The target was the DUF3572 domain-containing protein from Aureimonas ureilytica.

Target sequence: MRDRKTRSGKDAETIGIEALSFLASDQDLMQRFLDVTGIEADEVRTLVSHQSFFVGVLDFISAHEPTLMTFCGFAALQPDEVSNARRKLDAGW

Starting antibody Fv, with its heavy (HC) and light (LC) chains each numbered sequentially: VH: EVQLVQSGAEVKKPGESLRISCKGSGYTFTRYSIEWVRQMPGKGLEWMGDIGSSNSETTYSPSFQGHVTISADKSISTAYLQWSSLKASDTAMYYCARINIQILFQLKYWGQGTLVTVSS VL: DIVMTQTPLSLPVTPGEPASISCKSSQSLLHSRLRKNSLTWYLQKPGQSPQLLIYWVSNRASGVPDRFSGSGSGTDFTLKISRVEAEDVGVYYCQNMDPDTLTFGQGTKLEIK

Here is the predicted structure of the unmutated complex.
Amino acid sequence: MRDRKTRSGKDAETIGIEALSFLASDQDLMQRFLDVTGIEADEVRTLVSHQSFFVGVLDFISAHEPTLMTFCGFAALQPDEVSNARRKLDAGW
Amino acid sequence: EVQLVQSGAEVKKPGESLRISCKGSGYTFTRYSIEWVRQMPGKGLEWMGDIGSSNSETTYSPSFQGHVTISADKSISTAYLQWSSLKASDTAMYYCARINIQILFQLKYWGQGTLVTVSS
Amino acid sequence: DIVMTQTPLSLPVTPGEPASISCKSSQSLLHSRLRKNSLTWYLQKPGQSPQLLIYWVSNRASGVPDRFSGSGSGTDFTLKISRVEAEDVGVYYCQNMDPDTLTFGQGTKLEIK
């Protein structure tokens, strides 16, 4: 059950951008993302123009609860704001 | 530690072929493109092109398209820059470089440079 | 293609004095999805390879002294050195990176008077 704690008010696109920044801040985490996805670092330059890339970033972060909680601290988010952002980005809204 | 080590200086004549190399170490070579940058004597930096590691996809600056060939041999973590017929105007310092993904797309790692001198 | 224009091309400075270098792009450097300007500064000291100085307009690379600062947006960007030191001598380059290409400015040679 979610109480009435302060919510960020960030839109889904902003949350996606901050998720990428979060990965970039941690060399080991970024390498694990690239390893798991099979994405090469040079491809990221093109992929950041596509909303589906940010869905992948949020999925990676969300797959491991300690990582998700660390990201939430980094971005001042509640976990459900992350899942909502992922849903909106995936739907193409 | 990420390192890019380039082949040694070259002295060549117009019309000769040349291939110079850039060997990467301290990282998984196939995950990062290698960028090539020219610096003519007393001039600034010029991006020449790059090679992506996943499919050896190359991108060339329009100024260099058709004038050089960029390639790689993944088995020895090495990228190459090659001329089939050198011109005196190819005299320059040539750098290879790689991004640092942690800061997204900026060239943090540079090779030491290969001086190519082409003279009659 | 985006053209990066630096001014001045030569910048003699007395040690301890401030320095300012302008970089202007022919098109906006704002990456709409990342909401960041793709402007980078490099320093090439005499006899050395270029080194990363400032990224994403205003972020100092590791080990870069805080006397270096970057600012700007859109098409107009500035690198400032609050107090020039002898070790700051070299050529400063601005750079844009779009998805397919990299473009450098012409360079600004900073020299001690």

All structures and effects on binding reported here were computed, and none was measured in an experiment.

The variant HC Y32V/E35D underperformed the starting design in silico. In the starting complex, HC Y32 in CDR-H1 hydrogen-bonded to target Q31 and rested against target A41, while HC E35 only grazed target R45. The variant could not be placed reliably on the target. Valine lacks the reach and hydroxyl of tyrosine, but its effect could not be separated from that of shortening HC E35.

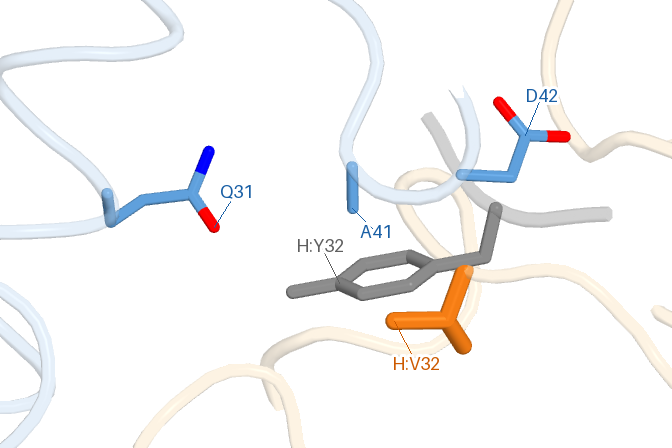
HC Y32V near target Q31, A41 and D42, with the old side chain in gray, the new one in orange and target residues in blue. Throughout, dashed lines are the polar contacts of just the one model drawn; the description keeps to bonds found in a majority of the models.

With HC R31M/E35D, predicted affinity was lower than that of the starting design. HC R31 had formed a salt bridge with target D35 and a main-chain hydrogen bond with target A41. No dependable binding geometry emerged for the variant. Uncharged methionine cannot keep the salt bridge, although HC E35D, shared with the preceding variant, may also have contributed.

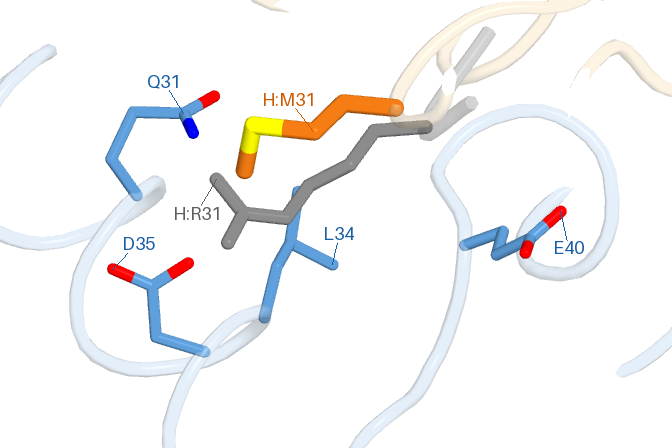
HC R31M, superimposed on the earlier design's pose, with target Q31, L34, D35 and E40.

The single substitution HC L104I had a negative predicted effect. This CDR-H3 leucine had lain against L20 and A24 on a target helix, whereas the isoleucine variant's placement was uncertain. The two side chains have the same size and similar hydrophobicity, so branching closer to the backbone may have suited this surface poorly.

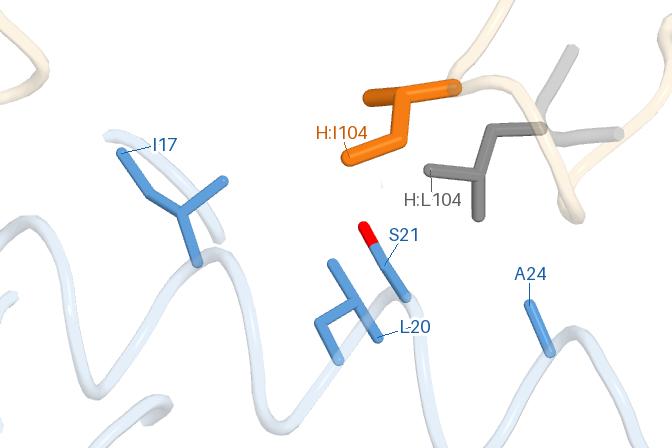
HC L104I beside target I17, L20, S21 and A24.

HC L104M, at the same position, was inferior to the starting design by the score. The model did not establish whether methionine kept the contacts with target L20 and A24. Taken with the isoleucine result, this suggested that the patch favored the particular shape of leucine over hydrophobicity alone.

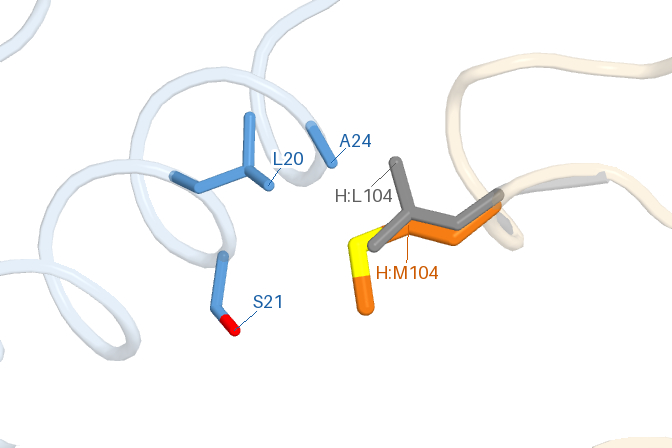
HC L104M with target L20, S21 and A24.

When HC Y32G/S53A was introduced, predicted affinity fell, and the starting design remained the parent sequence. The substitutions removed the tyrosine that met target Q31 and A41, along with the CDR-H2 hydroxyl that hydrogen-bonded to target E40. Either loss, or added loop flexibility from glycine, could have been responsible, but the modelled complex was too uncertain to tell.

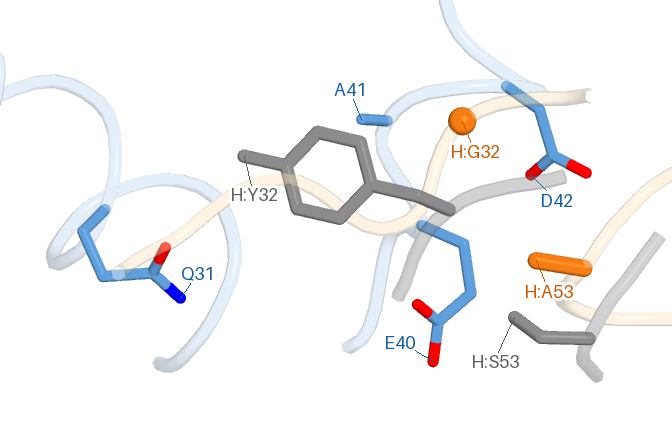
HC Y32G/S53A with target Q31, E40, A41 and D42.

HC S53L/Q102N outperformed the starting design in silico and became the parent sequence. HC position 53 exchanged its hydrogen bond to target E40 for one from its backbone to target D42. In CDR-H3, HC N102 kept the contact that glutamine had made with target Q27, and also packed against target A24 and hydrogen-bonded to its backbone. Elsewhere, HC R31 gained a salt bridge to target E40 and hydrogen bonds to the main chain of target I39 and D42. Lost were the HC Y32 bond to target Q31, the HC S33 contact with target D42 and the HC S54 backbone bond to target E40. The loops appeared to have resettled around the acidic stretch, though neither substitution could be credited alone.

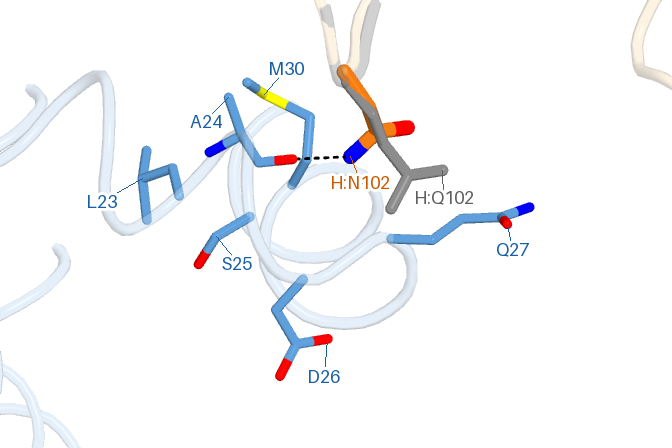
HC Q102N among target L23, A24, S25, D26, Q27 and M30.

For LC H31M/L34I, both in CDR-L1, the predicted effect relative to the new parent sequence was negative. LC H31 had packed against target V48, whereas methionine only brushed target R45 and V48. LC I34 preserved the leucine's contacts with target V48 and F54. Backbone hydrogen bonds linking HC R31, L53 and S54 to target D42 also disappeared, suggesting that a light-chain change could disturb the seating of the heavy chain.

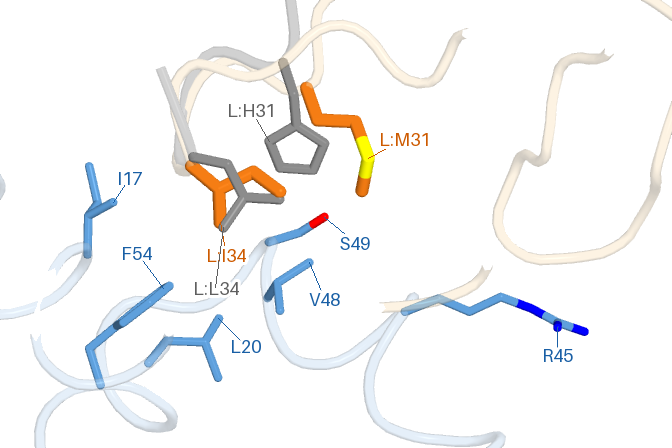
LC H31M/L34I with target I17, L20, R45, V48, S49 and F54.

HC F105I caused predicted affinity to fall sharply. The CDR-H3 phenylalanine had covered V44, R45 and V48 on a target helix, and no trustworthy arrangement was found for the variant. A smaller, branched side chain probably could not span the surface covered by the flat aromatic ring.

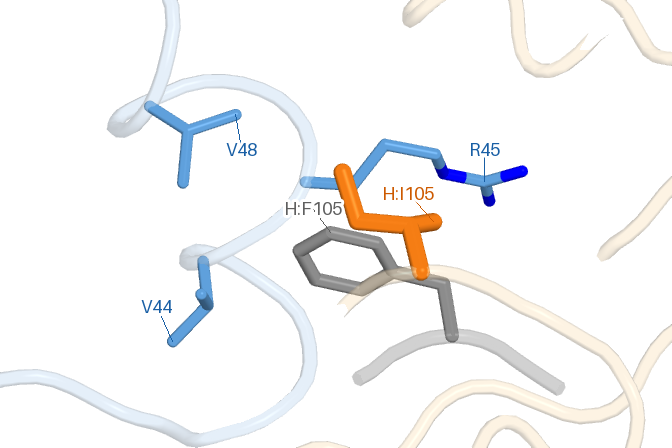
HC F105I beside target V44, R45 and V48.

The combination HC Y32F/LC R35G was far inferior to the parent sequence by the score. LC R35 had formed a salt bridge with target D11, hydrogen-bonded to target T14 and lain along target E13 and I17. HC Y32 by then only packed against target A41, which phenylalanine could plausibly also do. Loss of the arginine was thus the likelier cause, although it was not tested alone and the variant's contacts were unresolved.

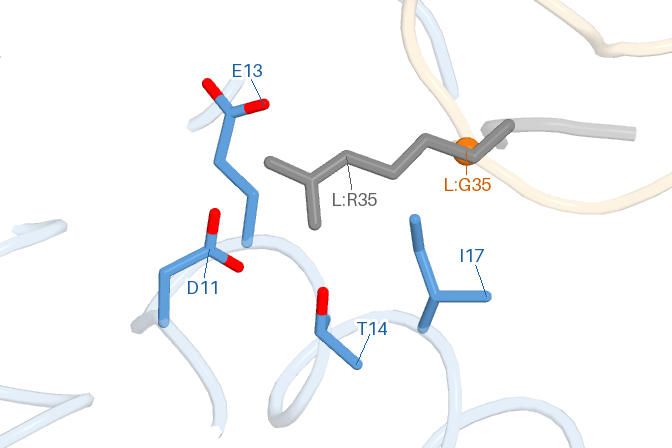
LC R35G with target D11, E13, T14 and I17.

LC R33G left predicted affinity essentially unchanged, and the parent sequence was kept. The arginine had contacted target S49, Q51 and F54, with a hydrogen bond to Q31, while glycine made only glancing contact with target I17, V48 and F54. Despite its interactions, the arginine apparently contributed little overall, perhaps because ordering and desolvating a long, charged side chain offset the benefit.

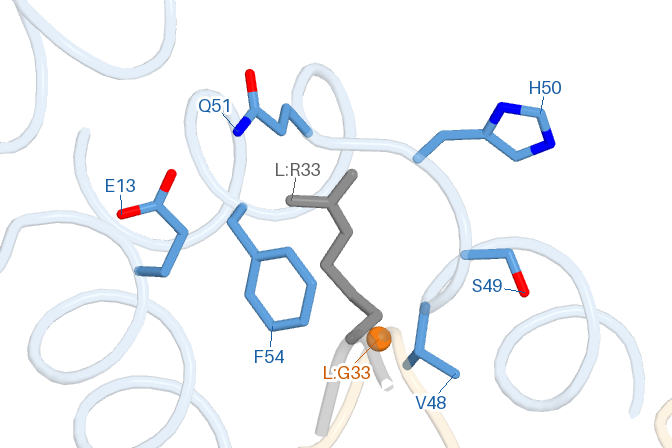
LC R33G near target E13, V48, S49, H50, Q51 and F54.

With HC G52A, predicted affinity rose, and the substitution was carried forward. Glycine at this CDR-H2 position had scarcely reached target D42, whereas alanine packed against it. The added methyl group may have filled a small gap, and may also have steadied a loop whose neighboring backbone was bonded to the same aspartate.

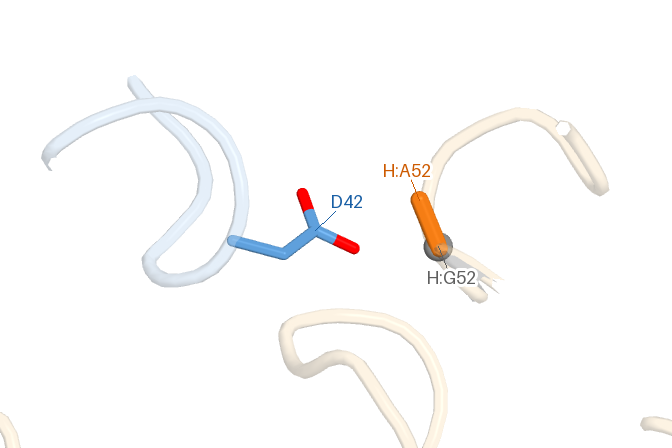
HC G52A next to target D42.

HC F105Y/LC R33F greatly underperformed the updated parent sequence in silico. HC F105 had sat against target V44, R45 and V48, and LC R33 had hydrogen-bonded to target Q51 and the S49 backbone while contacting target F54. The new side chains could not be located with confidence. Since LC position 33 had tolerated glycine, an ill-accommodated tyrosine hydroxyl was a plausible cause, but a poor fit of the new light-chain ring was not excluded.

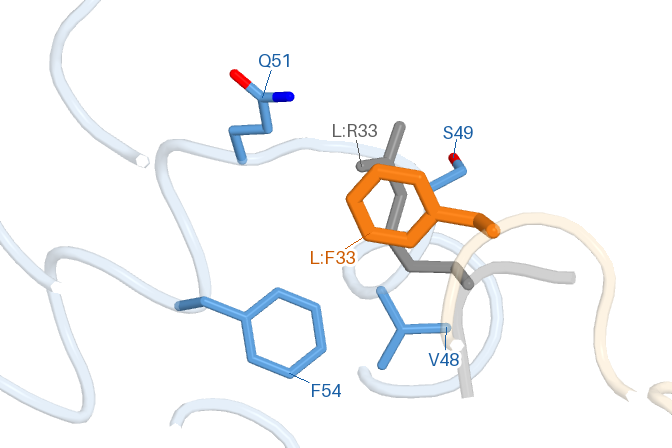
LC R33F with target V48, S49, Q51 and F54.

For HC R31K/N102V, predicted affinity was much lower. HC R31 had formed salt bridges with target D35 and E40 and hydrogen-bonded to the target I39 backbone, while HC N102 had bonded to the target A24 backbone. The variant yielded no reliable complex. Lysine keeps the charge but lacks arginine's broad array of hydrogen-bond donors, and valine has no polar side-chain group, so either substitution could have mattered.

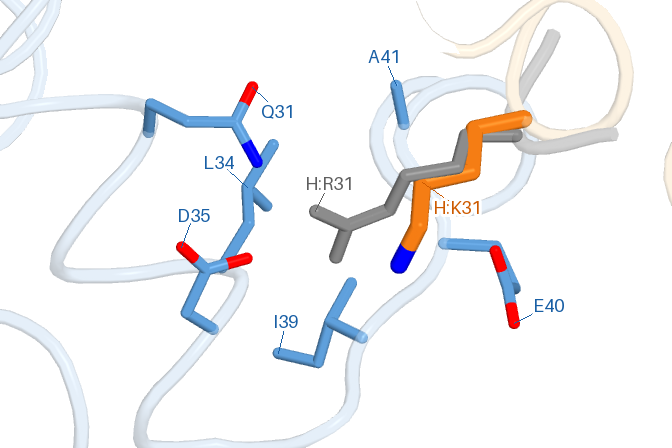
HC R31K among target Q31, L34, D35, I39, E40 and A41.

HC I103L/LC R33G was superior by the score, and both substitutions entered the parent sequence. Neither isoleucine nor leucine at HC position 103 made persistent contact with the target. LC G33 gave up the arginine's hydrogen bonds and packing around target S49, Q51 and F54, and LC L34 lost its contact with target F54, while HC N102 regained packing against target A24. Because LC R33G had been neutral in an earlier background, an indirect effect of HC L103 on the shape of CDR-H3 was possible. That substitution was not tested alone, however, and the contacts did not clearly explain the gain.

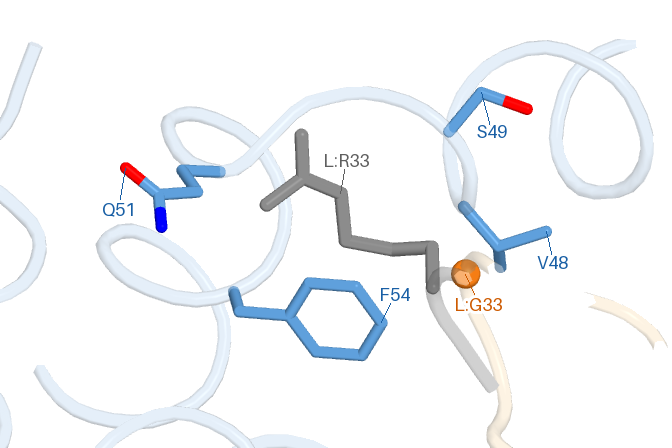
LC R33G beside target V48, S49, Q51 and F54.

The adjacent substitutions HC L104I/F105I had a strongly negative predicted effect. In the parent sequence, the leucine met target L20 and A24, and the phenylalanine met target V44, R45 and V48. The variant's binding mode remained undefined. Each substitution had been unfavorable alone, and the result was consistent with both hydrophobic patches being sensitive to side-chain shape.

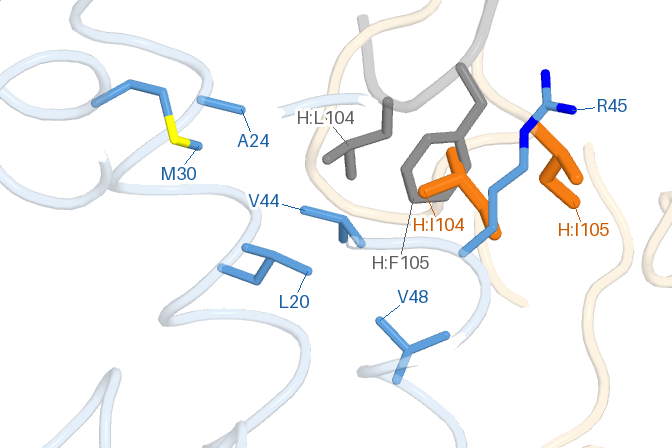
HC L104I/F105I with target L20, A24, M30, V44, R45 and V48.

HC L104I, retested alone in the current background, underperformed the parent sequence in silico. This time its contacts could be examined: isoleucine kept target L20 but lost target A24, and neighboring HC F105 no longer packed against target V44. This supported the inference that moving the branch point loosened the fit of both CDR-H3 residues.

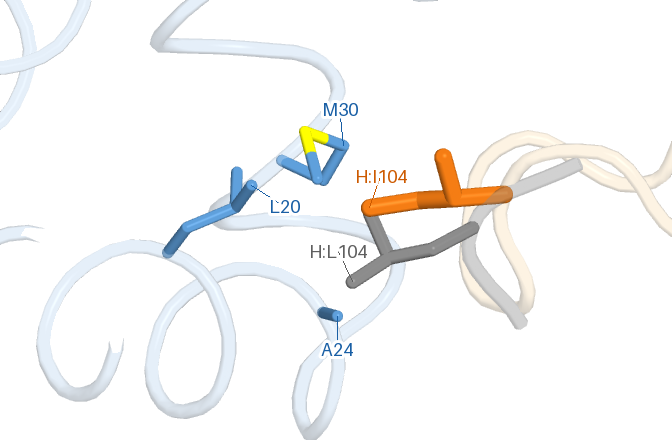
HC L104I near target L20, A24 and M30.

The predicted effect of HC T30S was about neutral, and it was not adopted. The CDR-H1 threonine had only skimmed target E40, and serine made no lasting contact with the target. Removing a methyl group at the rim of the interface appeared to matter little.

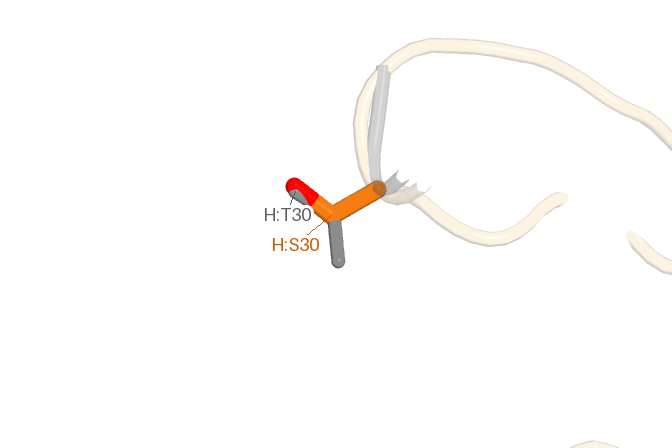
HC T30S, with no target residue close enough to be drawn.

With HC F105I/LC L102I, predicted affinity fell far below that of the parent sequence. LC L102 in CDR-L3 had made only marginal contact with target R45, whereas HC F105 had packed across target V44, R45 and V48. The variant could not be positioned with any certainty. Loss of the ring, already very costly alone, was probably sufficient explanation, and the effect of LC L102I remained unknown.

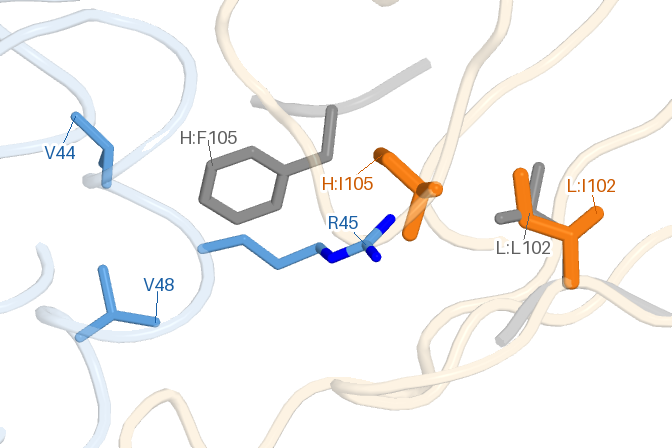
HC F105I/LC L102I, superimposed on the earlier design's pose, with target V44, R45 and V48.

The best design overall carried HC G52A/S53L/Q102N/I103L and LC R33G. It was far superior to the starting design by the score, and its interface was predicted with moderate confidence.

Final sequence: VH: EVQLVQSGAEVKKPGESLRISCKGSGYTFTRYSIEWVRQMPGKGLEWMGDIALSNSETTYSPSFQGHVTISADKSISTAYLQWSSLKASDTAMYYCARININLLFQLKYWGQGTLVTVSS VL: DIVMTQTPLSLPVTPGEPASISCKSSQSLLHSGLRKNSLTWYLQKPGQSPQLLIYWVSNRASGVPDRFSGSGSGTDFTLKISRVEAEDVGVYYCQNMDPDTLTFGQGTKLEIK

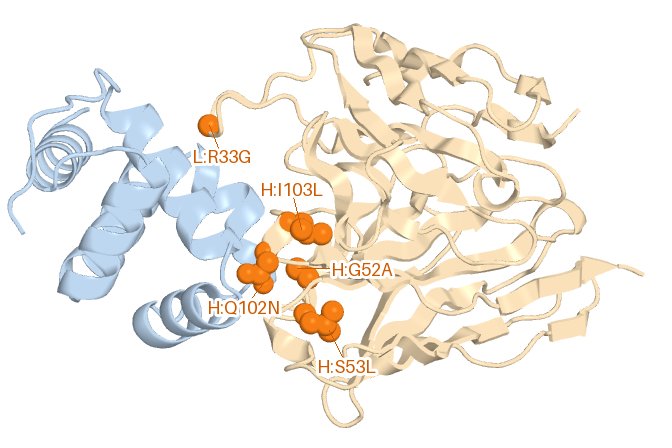
The whole final complex, with the target in pale blue, the binder in pale orange and side chains that differ from the start as orange spheres.

Against this target, the predictions favored a closely fitted hydrophobic CDR-H3 flanked by complementary charges. The clearest preferences were phenylalanine at HC 105, over target V44, R45 and V48, and leucine at HC 104, against target L20 and A24. HC I101 added packing on target M30 and V44. Arginine appeared to suit HC 31, facing target D35 and E40, and LC 35, facing target D11, although both were replaced only in double variants. Target R45 was held by HC D50, LC M97 and the backbone of LC P99, none of which was varied.

The predictions also favored alanine over glycine at HC 52 and, as a pair, HC L53 and N102, which brought hydrogen bonds to target D42 and the target A24 backbone. HC L103 was favored together with LC G33, while the LC R33 side chain and the HC T30 methyl group seemed dispensable. The changes to avoid, by these predictions, were isoleucine at HC 105, isoleucine or methionine at HC 104 and, less certainly, the paired substitutions that replaced either interface arginine at HC 31 or LC 35, altered HC Y32 or LC H31 and L34, or put tyrosine at HC 105.